Scientist: The target is a penicillin-binding transpeptidase domain-containing protein from Eubacteriales.

Target sequence: PPLHIIEESYLQTFSHSLDFSLKISPLEQVTLLKKFNTNEFHLNSQNVFSVKNAIKIASTPNGNFYGKTGTGRVNGQDINGWFIGYVETSDNSYYFATNIQSDSNATGKKAFEITSDILKKLHIWN

Starting nanobody, numbered sequentially along the chain: QVQLVESGGGLVQAGGSLRLSCAASGSIISNSNVGWYRQAPGKQRELVAAIFSYSNANYADSVKGRFTLSRDNAKNTVYLQMNSLKPEDTAVYYCNVKTYVPYWGQGTQVTVSS

Modelled complex:
Amino acid sequence: PPLHIIEESYLQTFSHSLDFSLKISPLEQVTLLKKFNTNEFHLNSQNVFSVKNAIKIASTPNGNFYGKTGTGRVNGQDINGWFIGYVETSDNSYYFATNIQSDSNATGKKAFEITSDILKKLHIWN
Amino acid sequence: QVQLVESGGGLVQAGGSLRLSCAASGSIISNSNVGWYRQAPGKQRELVAAIFSYSNANYADSVKGRFTLSRDNAKNTVYLQMNSLKPEDTAVYYCNVKTYVPYWGQGTQVTVSS
């Protein structure tokens, strides 16, 4: 099956400002995440292991699910939510980014829920 | 061109142990998803154990606690230690290494007698 399912809008620190996610496109973010997972940046192997472990959400015998959420707030309102990650299985790796923007209730949790539902409907992750 | 050579299969009594080896003809083991699959006659090939790049090994529920997957990057080799073998483990075991494309070995027969 093909790789790309969802557009994305965030790459770097998952604990930091959503302002960073506005600087690069979802396609660029997915591309960078793919390069990270394949270690095209030639990072230290132990550091790659540590980052993957830190962003691991779940595992099954056949695969691992990784990702990070983020929520941007203005005047106490959650106006920008994102979830960026990937699923690796024995057959393929699937990279995604979900960004939602609204006047309110646009959270990373909501982006994660949307992404999880899509992955389930596509039979990539249950 | 990458070649994978499995070895270590054979006939063993139930409760016994075998150690499968998969040697690659290139330095592709260290940064690749590596796994063992098995196929019994008349059944579909199933995952036994996999170690994804920069991750710990994952195991099928039927082999957890009995099988251990490891890799030796210096020897470009992956091992599957199989303990407490059962007749249900009888199958042809295949090594798989995935980079951008999957590489498969030709398989090694494991037969566990009662």
């Amino acid at each position: 099956p093909p790789l790309h399912i969802i557009e994305e809008s965030y790459l770097q620190t998952f604990s930091h400002s959503l302002d960073f996610s506005l600087k690069i496109s979802p396609l660029e973010q997915v591309t960078l995440l793919k390069k990270f997972n394949t270690n095209e940046f030639h990072l230290n192997s132990q550091n790659v292991f540590s980052v993957k472990n830190a962003i691991k959400i779940a595992s099954t015998p056949n695969g691992n699910f990784y990702g990070k959420t983020g929520t941007g707030r203005v005047n106490g309102q959650d106006i920008n939510g994102w979830f960026i990650g990937y699923v690796e299985t024995s057959d393929n790796s699937y990279y995604f980014a979900t960004n939602i923007q609204s006047d309110s209730n646009a959270t990373g949790k909501k982006a994660f829920e949307i992404t999880s539902d899509i992955l389930k409907k596509l039979h990539i992750w249950n | 061109q990458v070649q994978l050579v499995e070895s270590g299969g054979g006939l063993v009594q139930a409760g016994g142990s075998l150690r499968l080896s998969c040697a690659a003809s290139g330095s592709i083991i260290s940064n690749s998803n590596v796994g063992w699959y098995r196929q019994a006659p008349g059944k579909q090939r199933e995952l036994v154990a996999a170690i994804f790049s920069y991750s710990n090994a994952n195991y099928a529920d039927s082999v957890k606690g009995r099988f251990t997957l490891s890799r030796d990057n210096a020897k470009n080799t992956v091992y599957l230690q199989m303990n407490s073998l059962k007749p249900e483990d009888t199958a042809v075991y295949y090594c798989n290494v995935k980079t951008y494309v999957p590489y498969w070995g030709q398989g090694t027969q494991v037969t566990v007698s009662s």

All structures and binding effects here are computed rather than measured.

How does the nanobody variant with Asn58Leu and Tyr59Asp fare against the starting design?

Colleague: It is predicted to fare far worse. The binder's Asn58, in CDR2, hydrogen-bonds to the target's Asn64 and Thr60 backbone and rests against Pro61, which Tyr59 only grazes. Leucine cannot make those side-chain bonds, a plausible reason why no reliable pose emerges, though Asp59 may contribute.

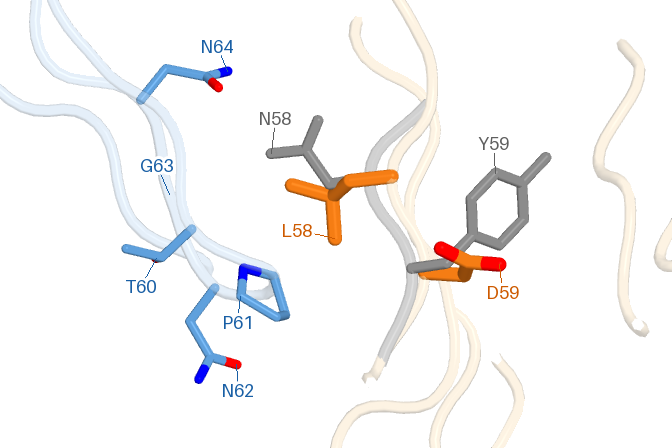
Asn58Leu and Tyr59Asp overlaid on the earlier pose, with old side chains gray, new ones orange, and target residues including Thr60, Pro61 and Asn64 blue. The close-ups each come from a single predicted structure, whose polar contacts are dashed; some don't hold up in repeat predictions, and the text doesn't count them.

Scientist: Would Asn31Asp, Phe52Tyr and Lys98Arg tighten or loosen the grip?

Colleague: Loosen it greatly, by prediction. Phe52 in CDR2 lies against the target's Asn62, Gly63 and Glu88 to Ser90. Lys98 in CDR3 forms a salt bridge with target Asp91 and bonds to the Ser90 backbone, while Asn31 in CDR1 has no lasting partner. The variant's placement is uncertain, and no single edit can be blamed.

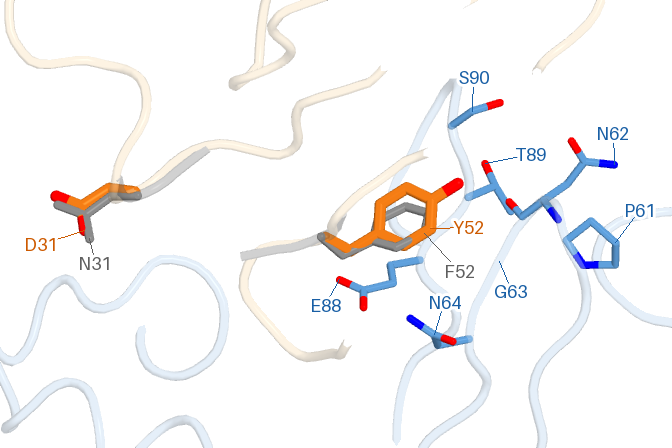
Phe52Tyr and Asn31Asp overlaid near target Asn62, Gly63 and Glu88 to Ser90.

Scientist: Following Phe52Asn and Tyr54Glu, how does binding compare?

Colleague: Predicted binding is much worse. Tyr54, also in CDR2, hydrogen-bonds to target Asn39 and leans on Ser45 and Val48 in a helix. Replacing both rings with smaller polar groups probably sacrifices too much packing surface.

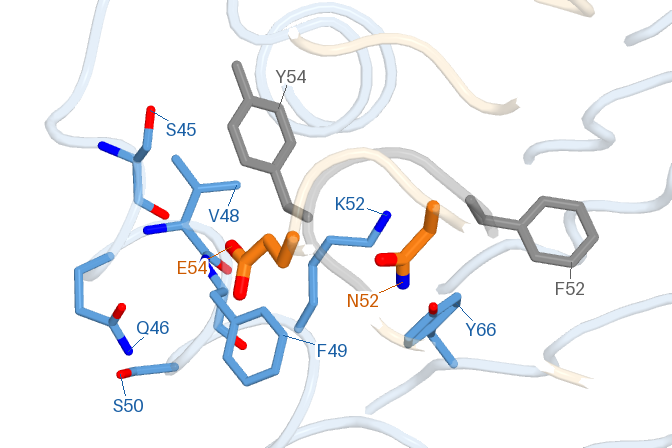
Phe52Asn and Tyr54Glu overlaid near target Ser45, Val48 and Lys52.

Scientist: What would you expect Asn58His and Tyr59Phe to do to binding strength?

Colleague: Probably weaken it sharply. Phe59 merely drops a hydroxyl from a peripheral residue, so I suspect His58. Its ring can hydrogen-bond, but may not meet target Thr60 and Asn64 as the compact amide does.

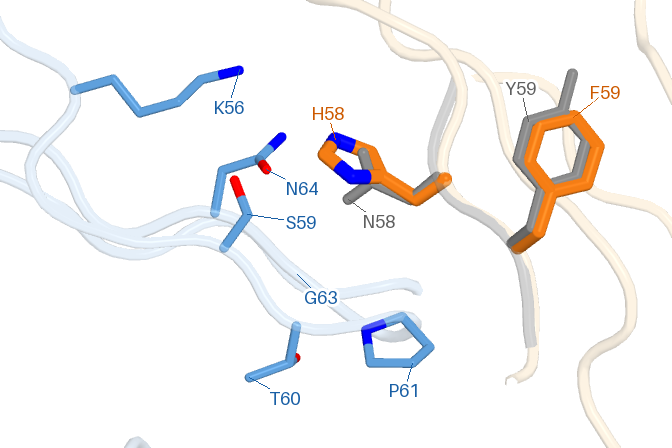
Asn58His and Tyr59Phe overlaid near target Thr60, Pro61 and Asn64.

Scientist: Is Tyr54Arg good or bad news for binding?

Colleague: Very bad news, the prediction says. In this setting, flexible arginine apparently fails to replace the ring's contacts with target Asn39, Ser45 and Val48, and no dependable pose results. The starting design remains the current lead.

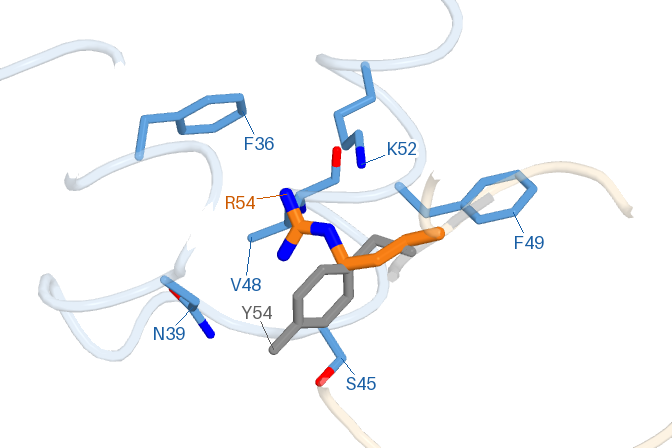
Tyr54Arg overlaid near target Asn39, Ser45 and Val48.

Scientist: How does the Ser53Arg variant fare against the current lead?

Colleague: It is predicted to fare better. This CDR2 position keeps its backbone hydrogen bond to target Lys52, and the long, positive side chain adds a salt bridge to Glu88, on a target strand. That charge pairing, impossible for serine, probably explains the gain. Ser53Arg is carried forward.

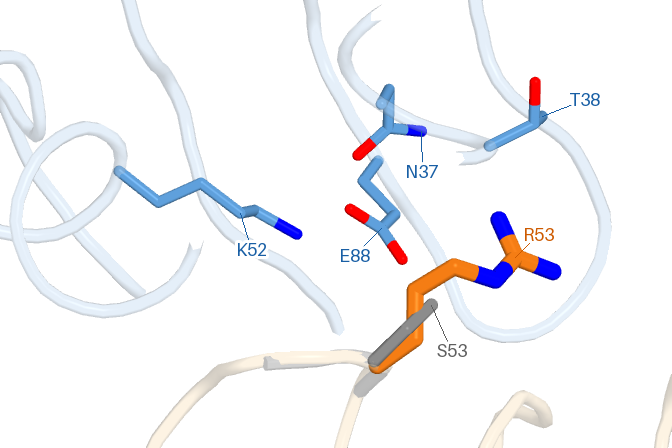
Ser53Arg with target Asn37, Thr38, Lys52 and Glu88.

Scientist: Would Phe52Tyr with Tyr54His tighten or loosen the grip?

Colleague: The modelled grip loosens considerably. Histidine offers less surface than tyrosine to the target's Ser45 and Val48, while Tyr52 adds a hydroxyl to the ring lying against Gly63 and Glu88 to Ser90. Either could be responsible.

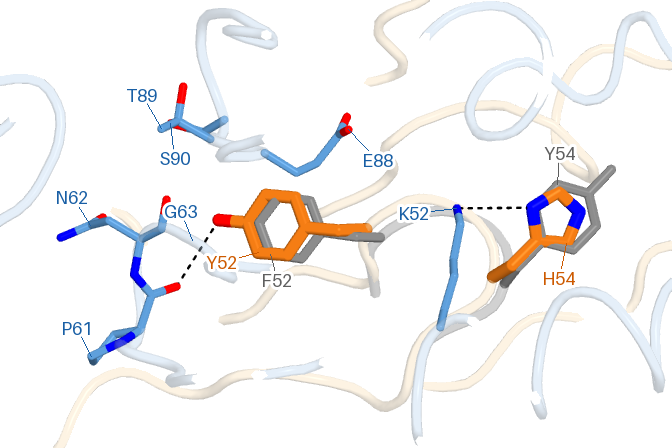
Phe52Tyr and Tyr54His near target Lys52, Gly63 and Glu88 to Ser90.

Scientist: Following Phe52Tyr, Tyr54Arg and Lys98Arg, how does the binder compare?

Colleague: It is computed to bind far worse than the current lead. Both aromatic contacts change, along with the lysine that bonds to the backbone of target Ser90 and Asp91. Arginine keeps lysine's charge but has a broader tip. Without a trustworthy pose, I cannot separate these effects.

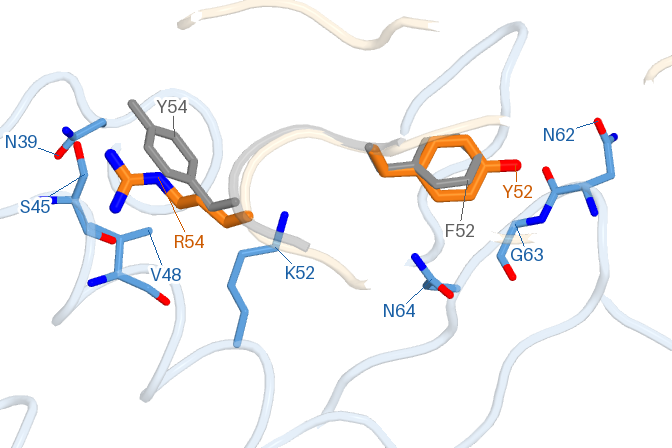
Phe52Tyr and Tyr54Arg overlaid near target Asn39, Ser45, Val48 and Gly63.

Scientist: What should Phe52Tyr do by itself?

Colleague: Probably weaken binding a great deal. The only addition is a hydroxyl, on the ring against target Gly63 and Glu88 to Ser90. Such a group needs room and a hydrogen-bond partner, and may not find them in this particular design.

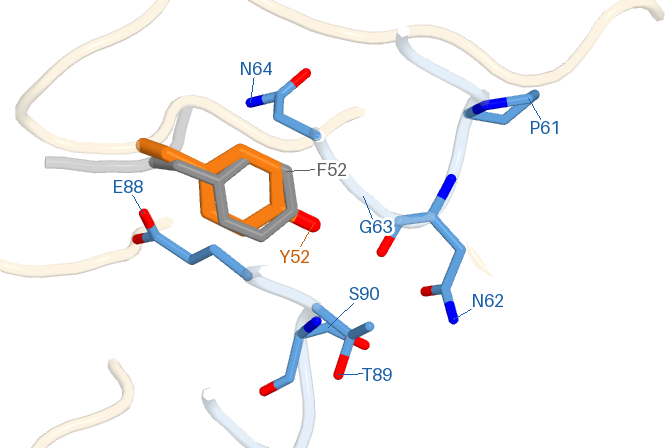
Phe52Tyr overlaid near target Pro61 to Asn64 and Glu88 to Ser90.

Scientist: Are Asn31Asp and Tyr54Arg together good or bad news?

Colleague: Good news, as predicted binding improves. Asn31 only brushed target Thr38, whereas Asp31 hydrogen-bonds to Asn39. Arg54 gives up tyrosine's bond to Asn39 but bonds to Ser45 and the Leu43 backbone, still lying against Val48. The binder's Arg53 gains contact with Asn37 and loses its backbone bond to Lys52, and its Ser55 lets go of target Tyr66.

Arg54 alone did poorly in the starting design, so it may need Asp31 to take over at Asn39, or Arg53 beside it, or both. This variant becomes the current lead.

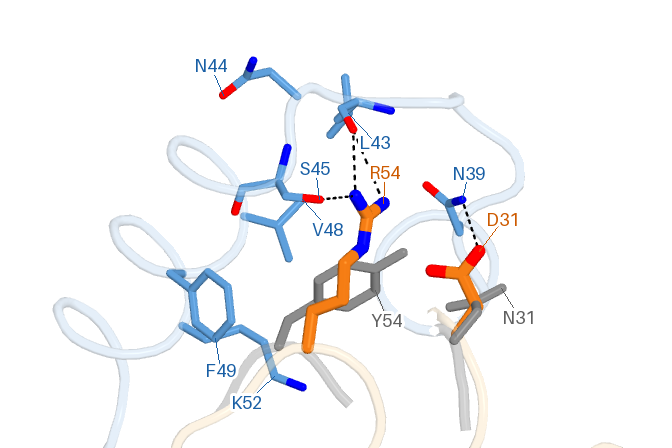
Tyr54Arg and Asn31Asp with target Asn39, Leu43, Ser45 and Val48.

Scientist: How does a variant with Phe52Leu, Arg53Tyr and Asn56Gly fare?

Colleague: Far worse, according to the prediction. In the current lead, Arg53 pairs with target Glu8 and rests on Asn37 and Thr38. Tyrosine cannot keep that salt bridge, and leucine lacks Phe52's flat face. Asn56 only skims target Phe49 and Asn53, though glycine could make CDR2 floppier. Any of these may contribute.

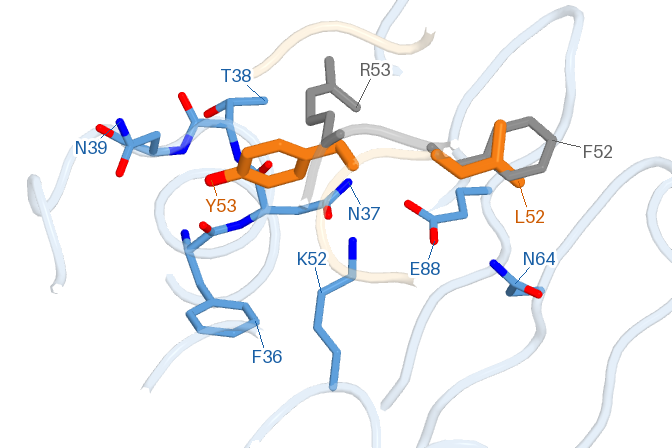
Phe52Leu and Arg53Tyr overlaid near target Asn37, Thr38, Lys52 and Glu88.

Scientist: Would Asn33Phe, Arg53Lys and Asn56Asp tighten or loosen the grip?

Colleague: They are expected to loosen it markedly. Lys53 stays positive but may not reproduce arginine's contacts with target Glu8, Asn37 and Thr38. Phe33 adds bulk where CDR1 just reaches target Thr89, and Asp56 adds charge near Phe49. The old contacts don't single out a cause.

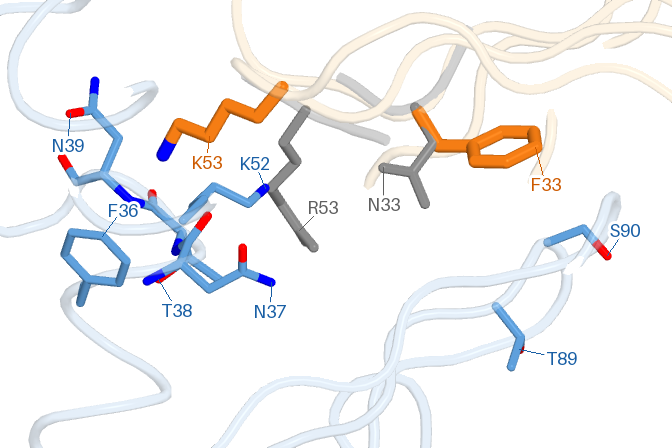
Arg53Lys and Asn33Phe overlaid near target Asn37, Thr38, Thr89 and Ser90.

Scientist: Following Asp31Ser, Arg53Leu and Asn58Asp, how does binding compare?

Colleague: Modelled binding falls far below the current lead's. Ser31 may be too short to reach target Asn39, and Leu53 cannot form a salt bridge. Asn58 bonds to target Asn64 and the backbones of Thr60 and Gly63. Aspartate has a similar shape but lacks the amide's hydrogen-bond donor, so that network may suffer too.

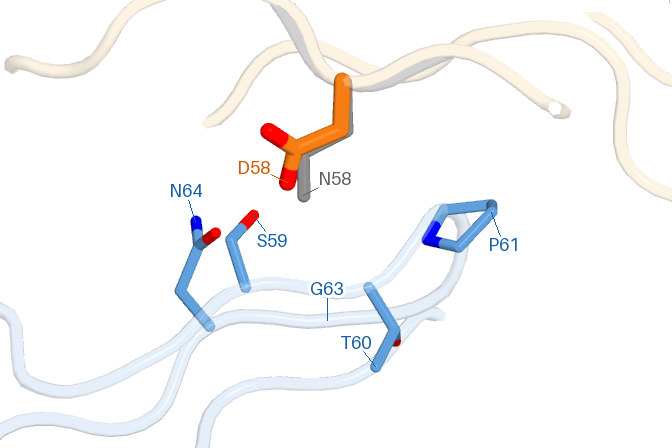
Asn58Asp overlaid near target Thr60, Pro61, Gly63 and Asn64.

Scientist: What would you expect from Asp31Gln, Phe52Ser and Arg53Ser?

Colleague: Probably much weaker binding. The serines remove the ring against target Asn62, Gly63 and Glu88 to Ser90, as well as the charge facing Glu8. Those losses seem sufficient, though the longer Gln31 might also disturb the bond to target Asn39.

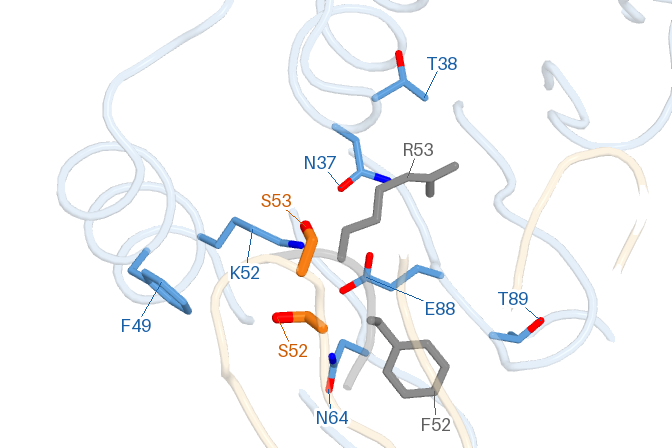
Phe52Ser and Arg53Ser overlaid near target Asn37, Thr38, Glu88 and Thr89.

Scientist: Is Phe52Tyr alone good or bad news for the current lead?

Colleague: It is predicted to be very bad news. Phe52 here bonds through its backbone to target Lys52 and packs between Asn62 and Gly63 on one side and Glu88 to Ser90 on the other. Even with Asp31 and Arg54 present, the hydroxyl apparently isn't accommodated.

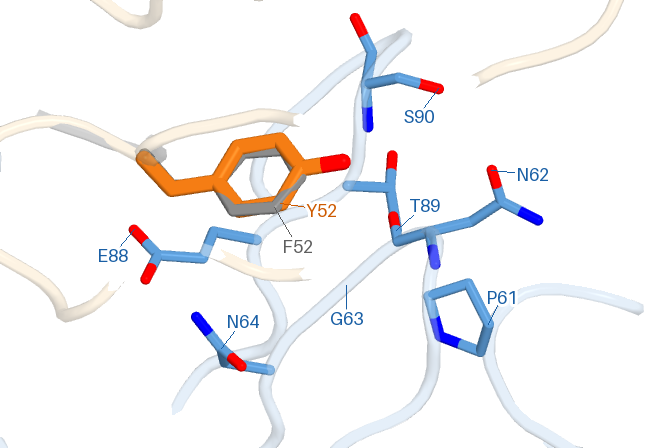
Phe52Tyr overlaid near target Asn62, Gly63 and Glu88 to Ser90.

Scientist: How does the variant with Phe52His and Arg54Phe fare?

Colleague: Its predicted binding is far poorer. Phe54 cannot make arginine's side-chain bonds to target Ser45 and the Leu43 backbone, and His52 puts a smaller, more polar ring at a packing site. Both plausibly cost something.

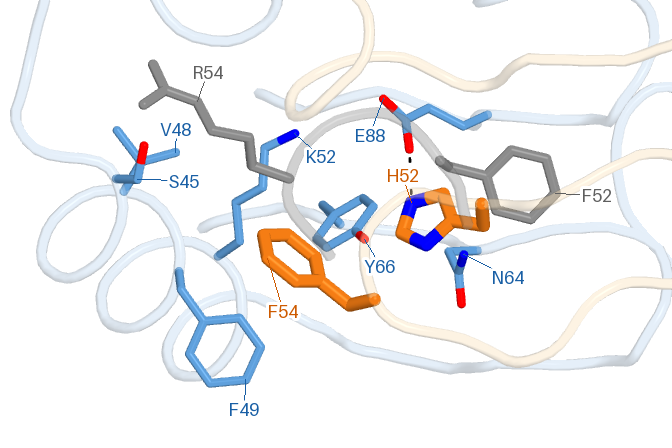
Phe52His and Arg54Phe near target Ser45, Val48, Lys52 and Glu88.

Scientist: Would Ser32Ala, Phe52Tyr and Tyr100Glu tighten or loosen the grip?

Colleague: Tighten it, by prediction. Tyr52 now hydrogen-bonds to the target's Pro61 backbone and packs against that proline, keeping Asn62, Gly63, Thr89 and Ser90 but leaving Glu88. The binder's Arg53 settles against Glu88, Asn33 bonds to the Thr89 backbone, and the backbone bond to Lys52 now comes from Arg54.

Since Phe52Tyr alone did badly on the same lead, Ser32Ala in CDR1, Tyr100Glu in CDR3, or both evidently make the difference. Neither position holds a steady target contact before or after, so the contacts don't explain how. All three edits are kept.

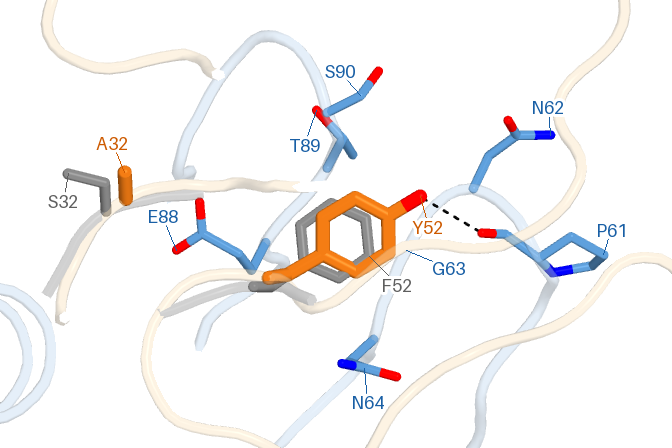
Phe52Tyr and Ser32Ala with target Pro61 to Asn64 and Glu88 to Ser90.

Scientist: Which design is best overall?

Colleague: That last one, combining Asn31Asp, Ser32Ala, Phe52Tyr, Ser53Arg, Tyr54Arg and Tyr100Glu. It is predicted to bind far better than the starting nanobody, with a confidently modelled interface.

Final sequence: QVQLVESGGGLVQAGGSLRLSCAASGSIISDANVGWYRQAPGKQRELVAAIYRRSNANYADSVKGRFTLSRDNAKNTVYLQMNSLKPEDTAVYYCNVKTEVPYWGQGTQVTVSS

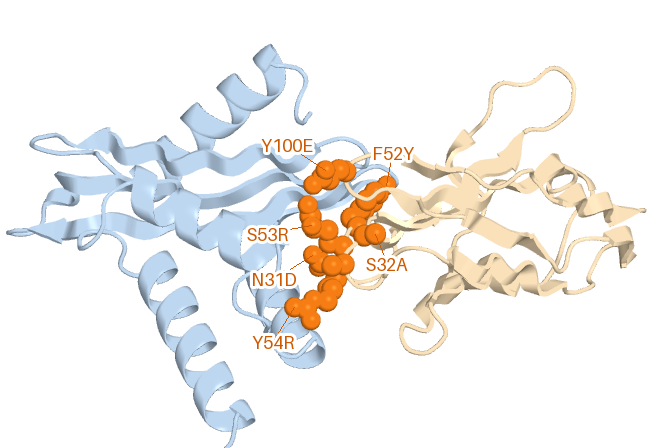
The whole final complex, with the target pale blue, the binder pale orange, and side chains that differ from the start as orange spheres.

Scientist: So what does this target want from a binder?

Colleague: The predictions favor an interface carried mainly by CDR2. Binder position 52 suits a six-membered aromatic ring against the target's Pro61 to Gly63, Thr89 and Ser90. Position 53 favors arginine, reaching an acidic partner, Glu88 in the final model. Position 54 needs a large side chain that both packs on target Val48 and hydrogen-bonds nearby, as arginine does with Asn39, Leu43 and Ser45. Position 58 favors asparagine for its bonds to target Thr60, Gly63 and Asn64.

Around that core, the binder's framework Leu47 covers target Pro61 and Asn62, Asn33 bonds to the Thr89 and Ser90 backbone, Asn56 bonds to Asn53, and Lys98 holds Asp91.

The predictions discourage small or nonaromatic residues at 52 and replacing Arg53, Asn58 or Lys98, though those edits all came in combinations. Above all, avoid transplanting Tyr52 or Arg54 alone. Each is favored only alongside other edits, with Arg54 accompanied by Asp31 and Arg53, and Tyr52 by Ala32 and Glu100 as well.